A methionine flanked by lysine and arginine side chains marked the binding site on the target, a gamma-butyrobetaine hydroxylase-like N-terminal domain-containing protein from Spirochaetia. The binder was a 116-residue nanobody.

Target sequence: MLETIPDQISFDEKNLHIRWKDGKECSYDLLRMRKMCPCAQCRGGHETTAKRVTGSIQEIQLRSFRKVGRYALSLLWSDGHDLGIYTYDSMRQSCDQGIPYTPAGEEG

Starting nanobody: QLQLVESGGGLVQAGGSMRLSCAASGSSSFYFEGWHRQAPGKQRELVAAIIGGEPLYDDSVKGRFTISRDNTKNTVYLQMNSLKVEDTAVYYCARLPYYSPYKFYWGQGTQVTVSS

Predicted starting complex, target first:
């Protein structure tokens, strides 16, 4: 299960970078991560305004991240939002499948 | 039970246009409705999506492709103009319902081939 255990985590102005313990290196587009925040406020089924605001974000930066147990990251965004919990399973799946956060054709 | 039916693919010459359609069964609402593509030997990549009601495009297609939605038919469209050989791929419709953070529903894919 080394493929969902992070070895190194870093970020820049555009991407979060994770090297997994199986040697896979993944990049995650920060704007896409913010737009796809899994928290109930951003996804809130009956709150159309919250979804529209999140979907309309045009630029974002990551301030910091925090490990949540052994299974996830919590991300603090430049707009002050910090409610999203991004599981390592979901981040590795995104990298392997190219959705929703993996940048298309970006070179590092 | 959600099912996605894609249509519109085929062969087209470079510079041409093509429109893809993706109809969803039922009356579900979606946070993400979009298109991904996968060329031979490459990873699947996002092309265009409506996320929280707002369109998003990959830079490689911006200005050439347009995503839109017909709510009365629960159908999402990808209008592809000024097609290039590098747009050749299998195109997959994807949708993400509410309360499903990472469970995407996928179409079976439609081949788009752009010849020079």
């Amino acid at each position: 299960m080394l493929e969902t255990i992070p070895d190194q985590i870093s970020f820049d102005e555009k991407n979060l970078h994770i090297r997994w313990k199986d040697g896979k290196e993944c990049s995650y587009d920060l704007l896409r991560m913010r737009k796809m925040c899994p928290c109930a406020q951003c996804r809130g089924g009956h709150e159309t305004t919250a979804k529209r605001v999140t979907g309309s974000i045009q630029e974002i930066q990551l301030r910091s991240f925090r490990k949540v147990g052994r299974y996830a990251l919590s991300l603090l965004w430049s707009d002050g939002h910090d409610l999203g919990i991004y599981t390592y399973d979901s981040m590795r799946q995104s990298c392997d499948q190219g959705i929703p956060y993996t940048p298309a054709g970006e070179e590092g | 039970q959600l099912q996605l039916v894609e249509s519109g693919g085929g062969l087209v010459q470079a510079g041409g246009s093509m429109r893809l359609s993706c109809a969803a069964s039922g009356s579900s609402s979606f946070y993400f409705e979009g298109w991904h593509r996968q060329a031979p030997g490459k990873q699947r990549e996002l092309v265009a999506a409506i996320i929280g009601g707002e369109p998003l495009y990959d830079d490689s297609v911006k200005g050439r492709f347009t995503i839109s939605r017909d709510n009365t038919k629960n159908t999402v469209y990808l209008q592809m103009n000024s097609l290039k050989v590098e747009d050749t791929a299998v195109y997959y419709c994807a949708r993400l319902p509410y309360y499903s953070p990472y469970k995407f529903y996928w179409g079976q894919g439609t081949q788009v081939t752009v010849s020079s």

Residues were numbered sequentially along each chain, without an antibody numbering scheme, and all mutations were in the binder. Every structure and effect on binding was computed, and none was measured.

## Round 1: G52D

Gly52 in CDR2 lay at the edge of contact with target Lys51, Arg52 and Gly55. G52D ranked far worse than the starting design. No reliable complex was predicted, possibly because this position has little room for a side chain, even an acidic one near basic residues.

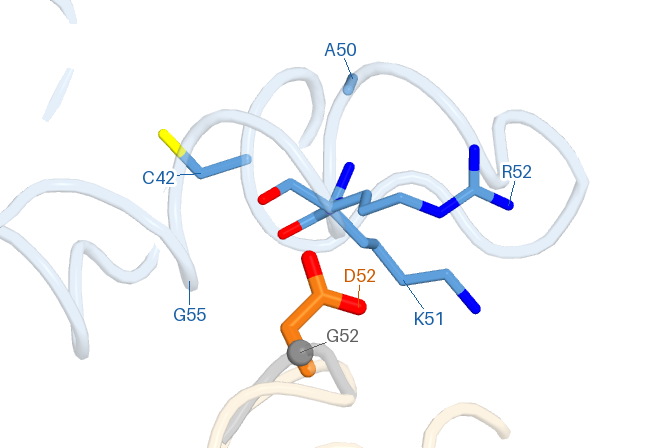
G52D overlaid on the earlier pose, with the old residue in gray, the new in orange, and target residues including Lys51, Arg52 and Gly55 in blue. Each close-up shows one of several predicted models, with close polar atoms joined by dashes; the text follows the consensus of the predictions, so the two can differ.

## Round 2: Y31F+I51F

Tyr31 in CDR1 hydrogen-bonded to the backbone of target Lys35 and rested against Met36 and Arg43, while Ile51 in CDR2 contacted target Lys35 and Met36. With Y31F+I51F, predicted affinity decreased sharply. The binder could not be placed with confidence, and either the missing hydroxyl or the added bulk at position 51 may have been responsible.

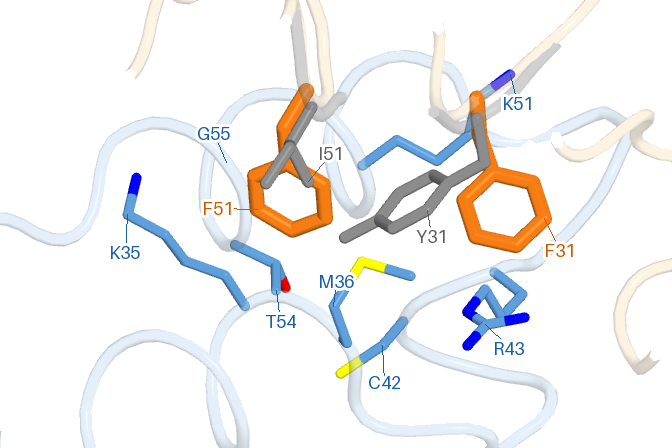
Y31F+I51F overlaid on the earlier pose, near target Lys35, Met36 and Arg43.

## Round 3: G52Y+L56I

Both CDR2 residues made only marginal contact, Gly52 with target Lys51, Arg52 and Gly55, and Leu56 with target Arg32. G52Y+L56I came out far behind in the prediction, with no dependable pose. A ring in place of glycine could have crowded the loop, but this round did not separate the two mutations.

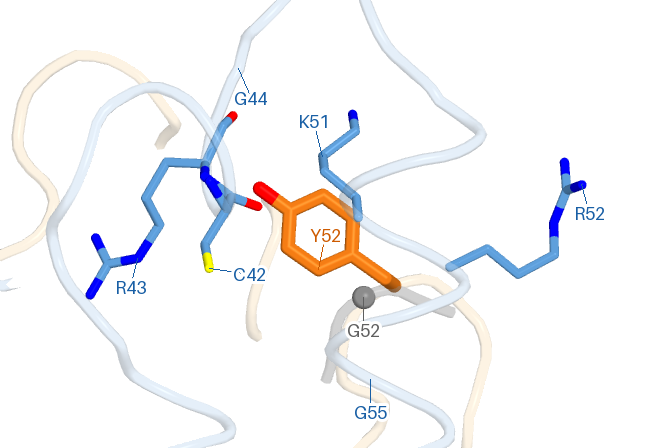
G52Y overlaid on the earlier pose, near target Lys51, Arg52 and Gly55.

## Round 4: D58W

Asp58 in CDR2 formed a salt bridge with target Arg32. D58W ranked far worse and left the binding geometry uncertain. A large aromatic group probably suited this polar margin less well than a small acid.

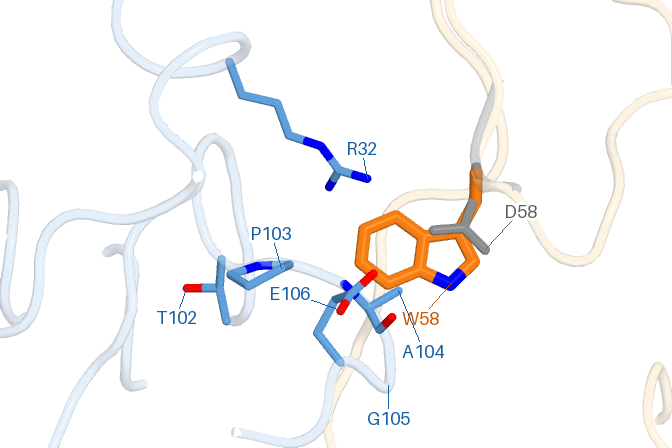
D58W overlaid on the earlier pose, near target Arg32, Ala104 and Gly105.

## Round 5: Y31L+Y102F

This pair replaced binder Tyr31, which contacted target Lys35, Met36 and Arg43, and CDR3 Tyr102, which lay against target Pro38 and Ser90. A large decrease in predicted affinity followed, and no convincing complex emerged. Both mutations removed a hydroxyl, but their individual costs remained unknown.

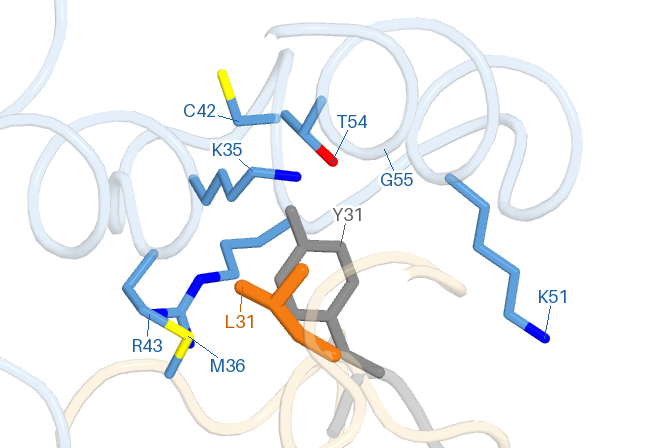
Y31L with target Lys35, Met36 and Arg43.

## Round 6: E54K+L56F

In CDR2, Glu54 rested on target Gly55 and Ser56, and Leu56 grazed target Arg32. E54K+L56F fell far behind the running best in the prediction. Its pose was unresolved, so repulsion between the new lysine and the basic target surface was only one possibility, alongside a poor fit of the phenylalanine.

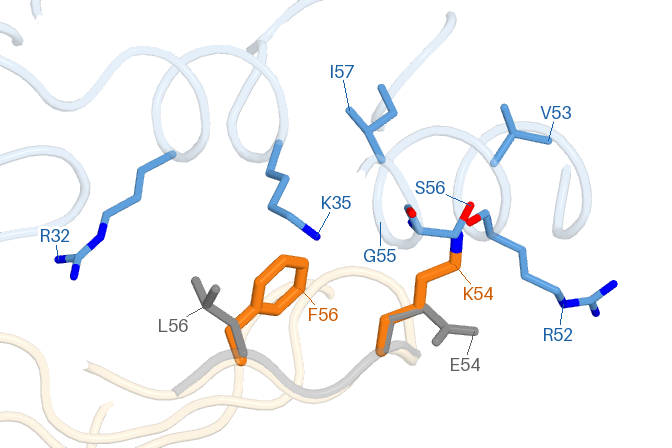
E54K+L56F overlaid on the earlier pose, near target Arg32, Gly55 and Ser56.

## Round 7: L56I+Y102T

Binder Leu56, just within reach of target Arg32, was mutated together with binder Tyr102, which covered target Pro38 and Ser90. The variant ranked far worse and had no reliable placement. Threonine may have been too short to replace the ring, although L56I could equally have caused the loss.

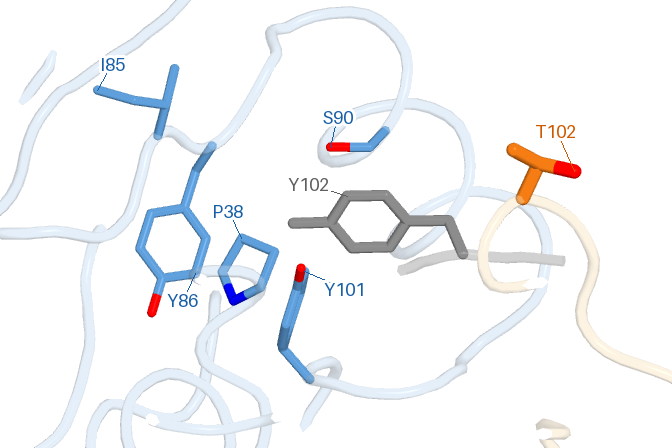
Y102T overlaid on the earlier pose, near target Pro38 and Ser90.

## Round 8: L56I

L56I alone altered the binder residue that brushed target Arg32. Predicted affinity decreased greatly, again without a trustworthy pose. So slight a contact did not explain the result, and branching nearer the backbone may instead have disturbed CDR2. Because this mutation sufficed for a large loss, rounds 3 and 7 said little about G52Y or Y102T.

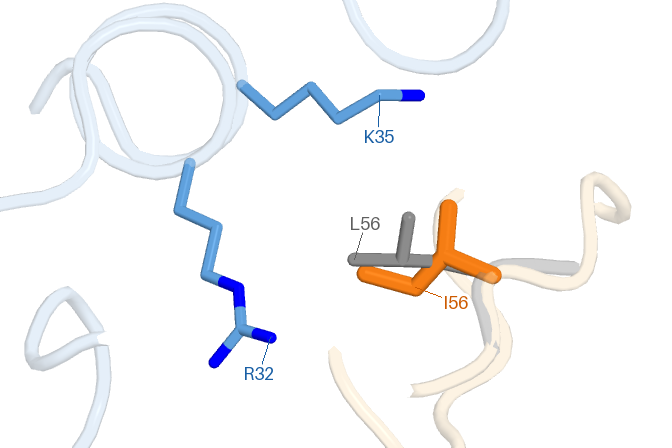
L56I overlaid on the earlier pose, near target Arg32 and Lys35.

## Round 9: Y31E+Y98R

Binder Tyr31 bonded to the backbone of target Lys35 and touched Met36 and Arg43, while Tyr98 in CDR3 lay on target Gly45 and Lys51. Y31E+Y98R came out far ahead in the prediction and replaced the starting design as the running best.

Binder Glu31 formed salt bridges with target Arg43 and Arg52. Binder Arg98 hydrogen-bonded to the backbone of target Arg43, Gly45, Glu47 and Ala50, and its own backbone also bonded to Arg43. The pose shifted, bringing binder Ile51 against target Arg52 and Gly55, and binder Leu56 against target Lys35. Binder Gln43 and Tyr99 lost their hydrogen bonds to target Asp96 and Gly45, respectively.

Charge pairing and arginine's ability to donate several hydrogen bonds probably outweighed these losses and the like charge of nearby target Arg43. Neither mutation could be credited alone.

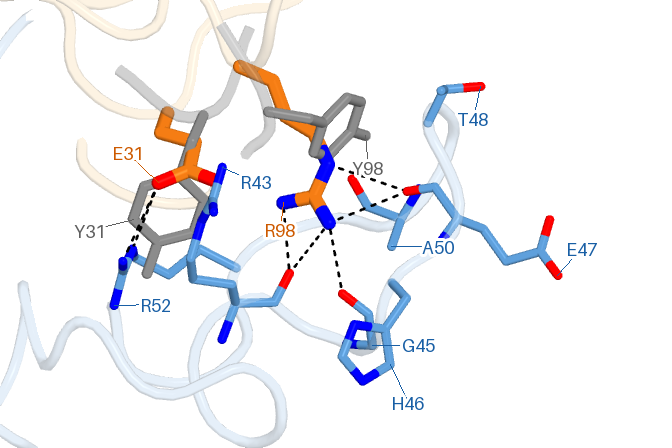
Y31E+Y98R with target Arg43, Gly45, Glu47, Ala50 and Arg52.

## Round 10: F32V

Phe32 in CDR1 sat against target Met36. F32V ranked far worse than the new running best. No well-defined complex was obtained, plausibly because valine was too small to cover the methionine as the ring had.

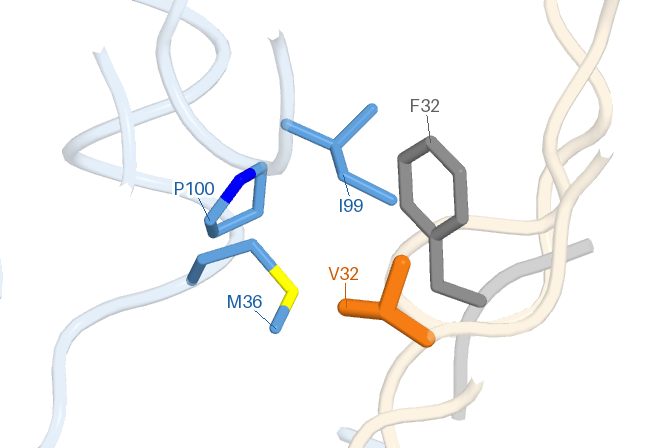
F32V with target Met36, Ile99 and Pro100.

## Round 11: F104P

In the running best, CDR3 Phe104 contacted target Ile99. Predicted affinity increased with F104P, which was carried forward with Y31E+Y98R.

Binder Pro104 touched both Gln97 and Ile99 of the target. Binder His36 gained a hydrogen bond to the backbone of target Gly98, and binder Leu96 and Arg98 reached target Pro100 and Thr48, respectively. Binder Asp58 lost its salt bridge to target Arg32, and binder Glu31 and Ile51 lost some packing. The compact, rigid proline may have let CDR3 and the framework settle closer to the target loop.

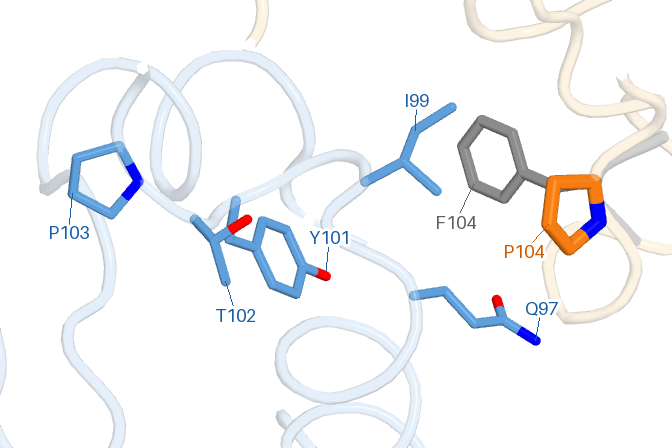
F104P with target Gln97 and Ile99.

## Round 12: Y102S

Binder Tyr102 now leaned on target Ser90. Y102S came out behind in the prediction and was not kept. The serine made only glancing contact with target Gln93, suggesting that a longer side chain was needed to reach this helix.

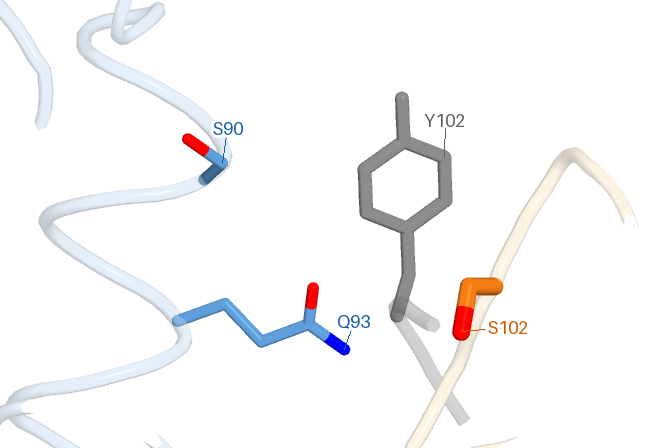
Y102S with target Ser90 and Gln93.

## Round 13: E31W

Binder Glu31 paired with target Arg43 and Arg52. Replacing it with tryptophan decreased predicted affinity steeply and left no credible pose. The bulky neutral ring could form neither salt bridge, which supported a role for negative charge here.

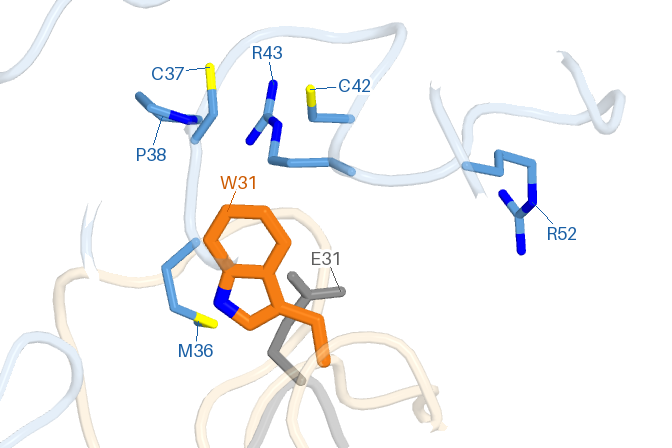
E31W with target Met36, Arg43 and Arg52.

## Round 14: L96I

Leu96 in CDR3 lay against target Ile99 and Pro100. L96I ranked about level with the running best, and leucine was retained. Isoleucine kept both contacts, so this hydrophobic patch appeared to accept either shape.

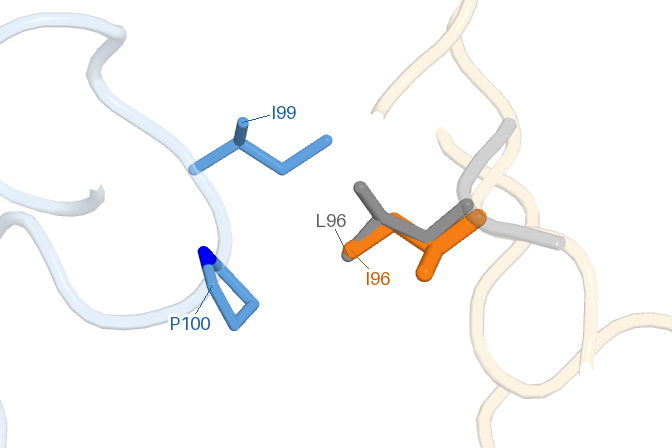
L96I with target Ile99 and Pro100.

## Round 15: E31L+P104F

Binder Glu31 bridged target Arg43 and Arg52, and binder Pro104 touched target Gln97 and Ile99. The prediction put E31L+P104F far behind, with the binder's position undetermined. Removing the charge and reverting the proline probably both contributed, in line with rounds 13 and 11, though their shares were unknown.

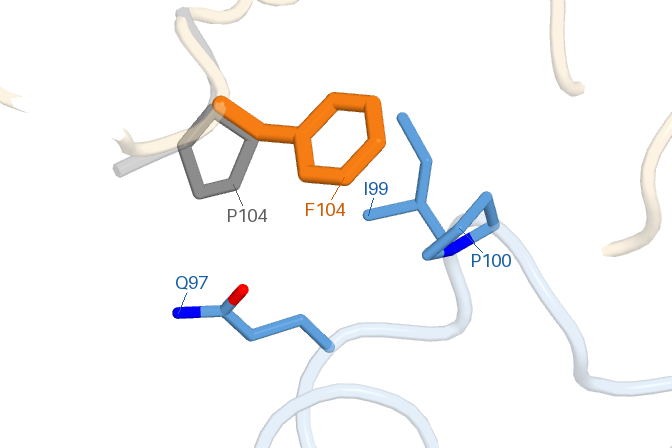
P104F overlaid on the earlier pose, near target Gln97, Ile99 and Pro100.

## Round 16: R98A+Y102T

Binder Arg98 hydrogen-bonded along the target backbone between Arg43 and Ala50, while binder Tyr102 contacted target Ser90. R98A+Y102T ranked far worse. Binder Ala98 kept only the bond from its own backbone to target Arg43. The backbone of binder Thr102 bonded to target Gln93, and binder Pro101 gained contact with target Arg43. Loss of the arginine's network was a likely cause, but shortening residue 102 had also been costly in round 12.

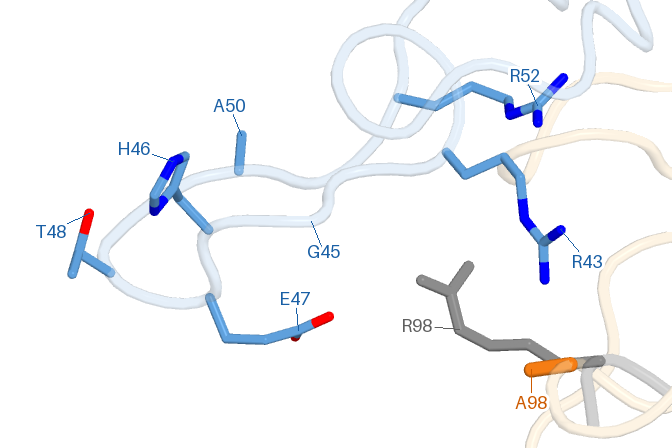
R98A with target Arg43, Gly45, Glu47 and Ala50.

## Round 17: E54N+D58Y

In CDR2, Glu54 lay on target Gly55 and Ser56, and Asp58 now touched target Ala104. Predicted affinity decreased substantially with E54N+D58Y. Binder Asn54 hydrogen-bonded to the backbone of target Gly55, and binder Tyr58 met target Gly105 and Glu107. Framework Glu45 and Leu46, however, lost contact with target Ala104 and Arg32, respectively. The tyrosine may have displaced the framework, or removing two acids may have weakened attraction to the basic site.

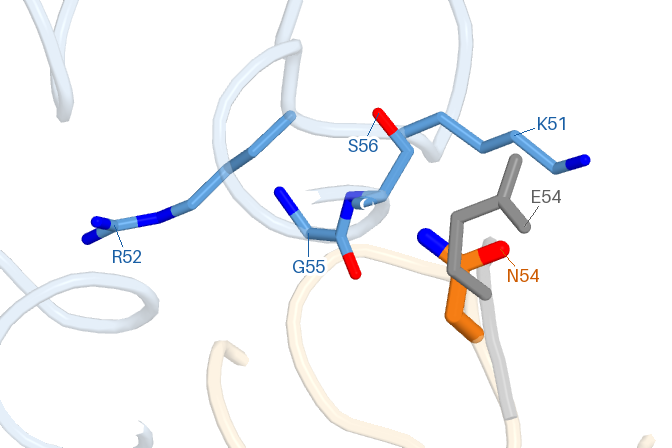
E54N with target Gly55 and Ser56.

## The final design and the target's preferences

The best design overall carried Y31E+Y98R+F104P. It ranked far better than the start and had a confidently predicted interface.

Final sequence: QLQLVESGGGLVQAGGSMRLSCAASGSSSFEFEGWHRQAPGKQRELVAAIIGGEPLYDDSVKGRFTISRDNTKNTVYLQMNSLKVEDTAVYYCARLPRYSPYKPYWGQGTQVTVSS

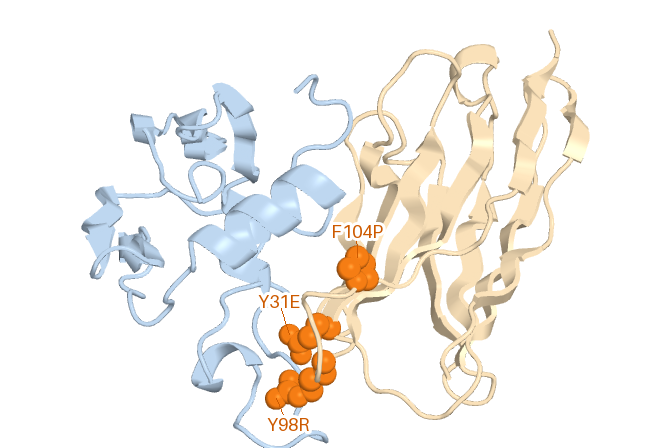
The final complex, with the target in pale blue, the binder in pale orange and the side chains of Y31E+Y98R+F104P as orange spheres.

The predictions favored an acid at binder position 31, paired with target Arg43 and Arg52, together with an arginine at binder position 98 to hydrogen-bond along the adjacent loop backbone. On the hydrophobic surface formed by target Met36, Ile99 and Pro100, they favored a binder with an aromatic ring at 32, leucine or isoleucine at 96 and a compact proline at 104, supported by Ile51, His36 and Trp106. Tyrosine was preferred to serine at binder position 102, against the helix bearing target Ser90.

The predictions disfavored replacing binder Glu31 with a hydrophobic residue or shrinking Phe32. Every variant with a CDR2 mutation also ranked far worse, including the single mutations G52D, L56I and D58W, which argued for keeping that loop intact even where its contact with the target was light.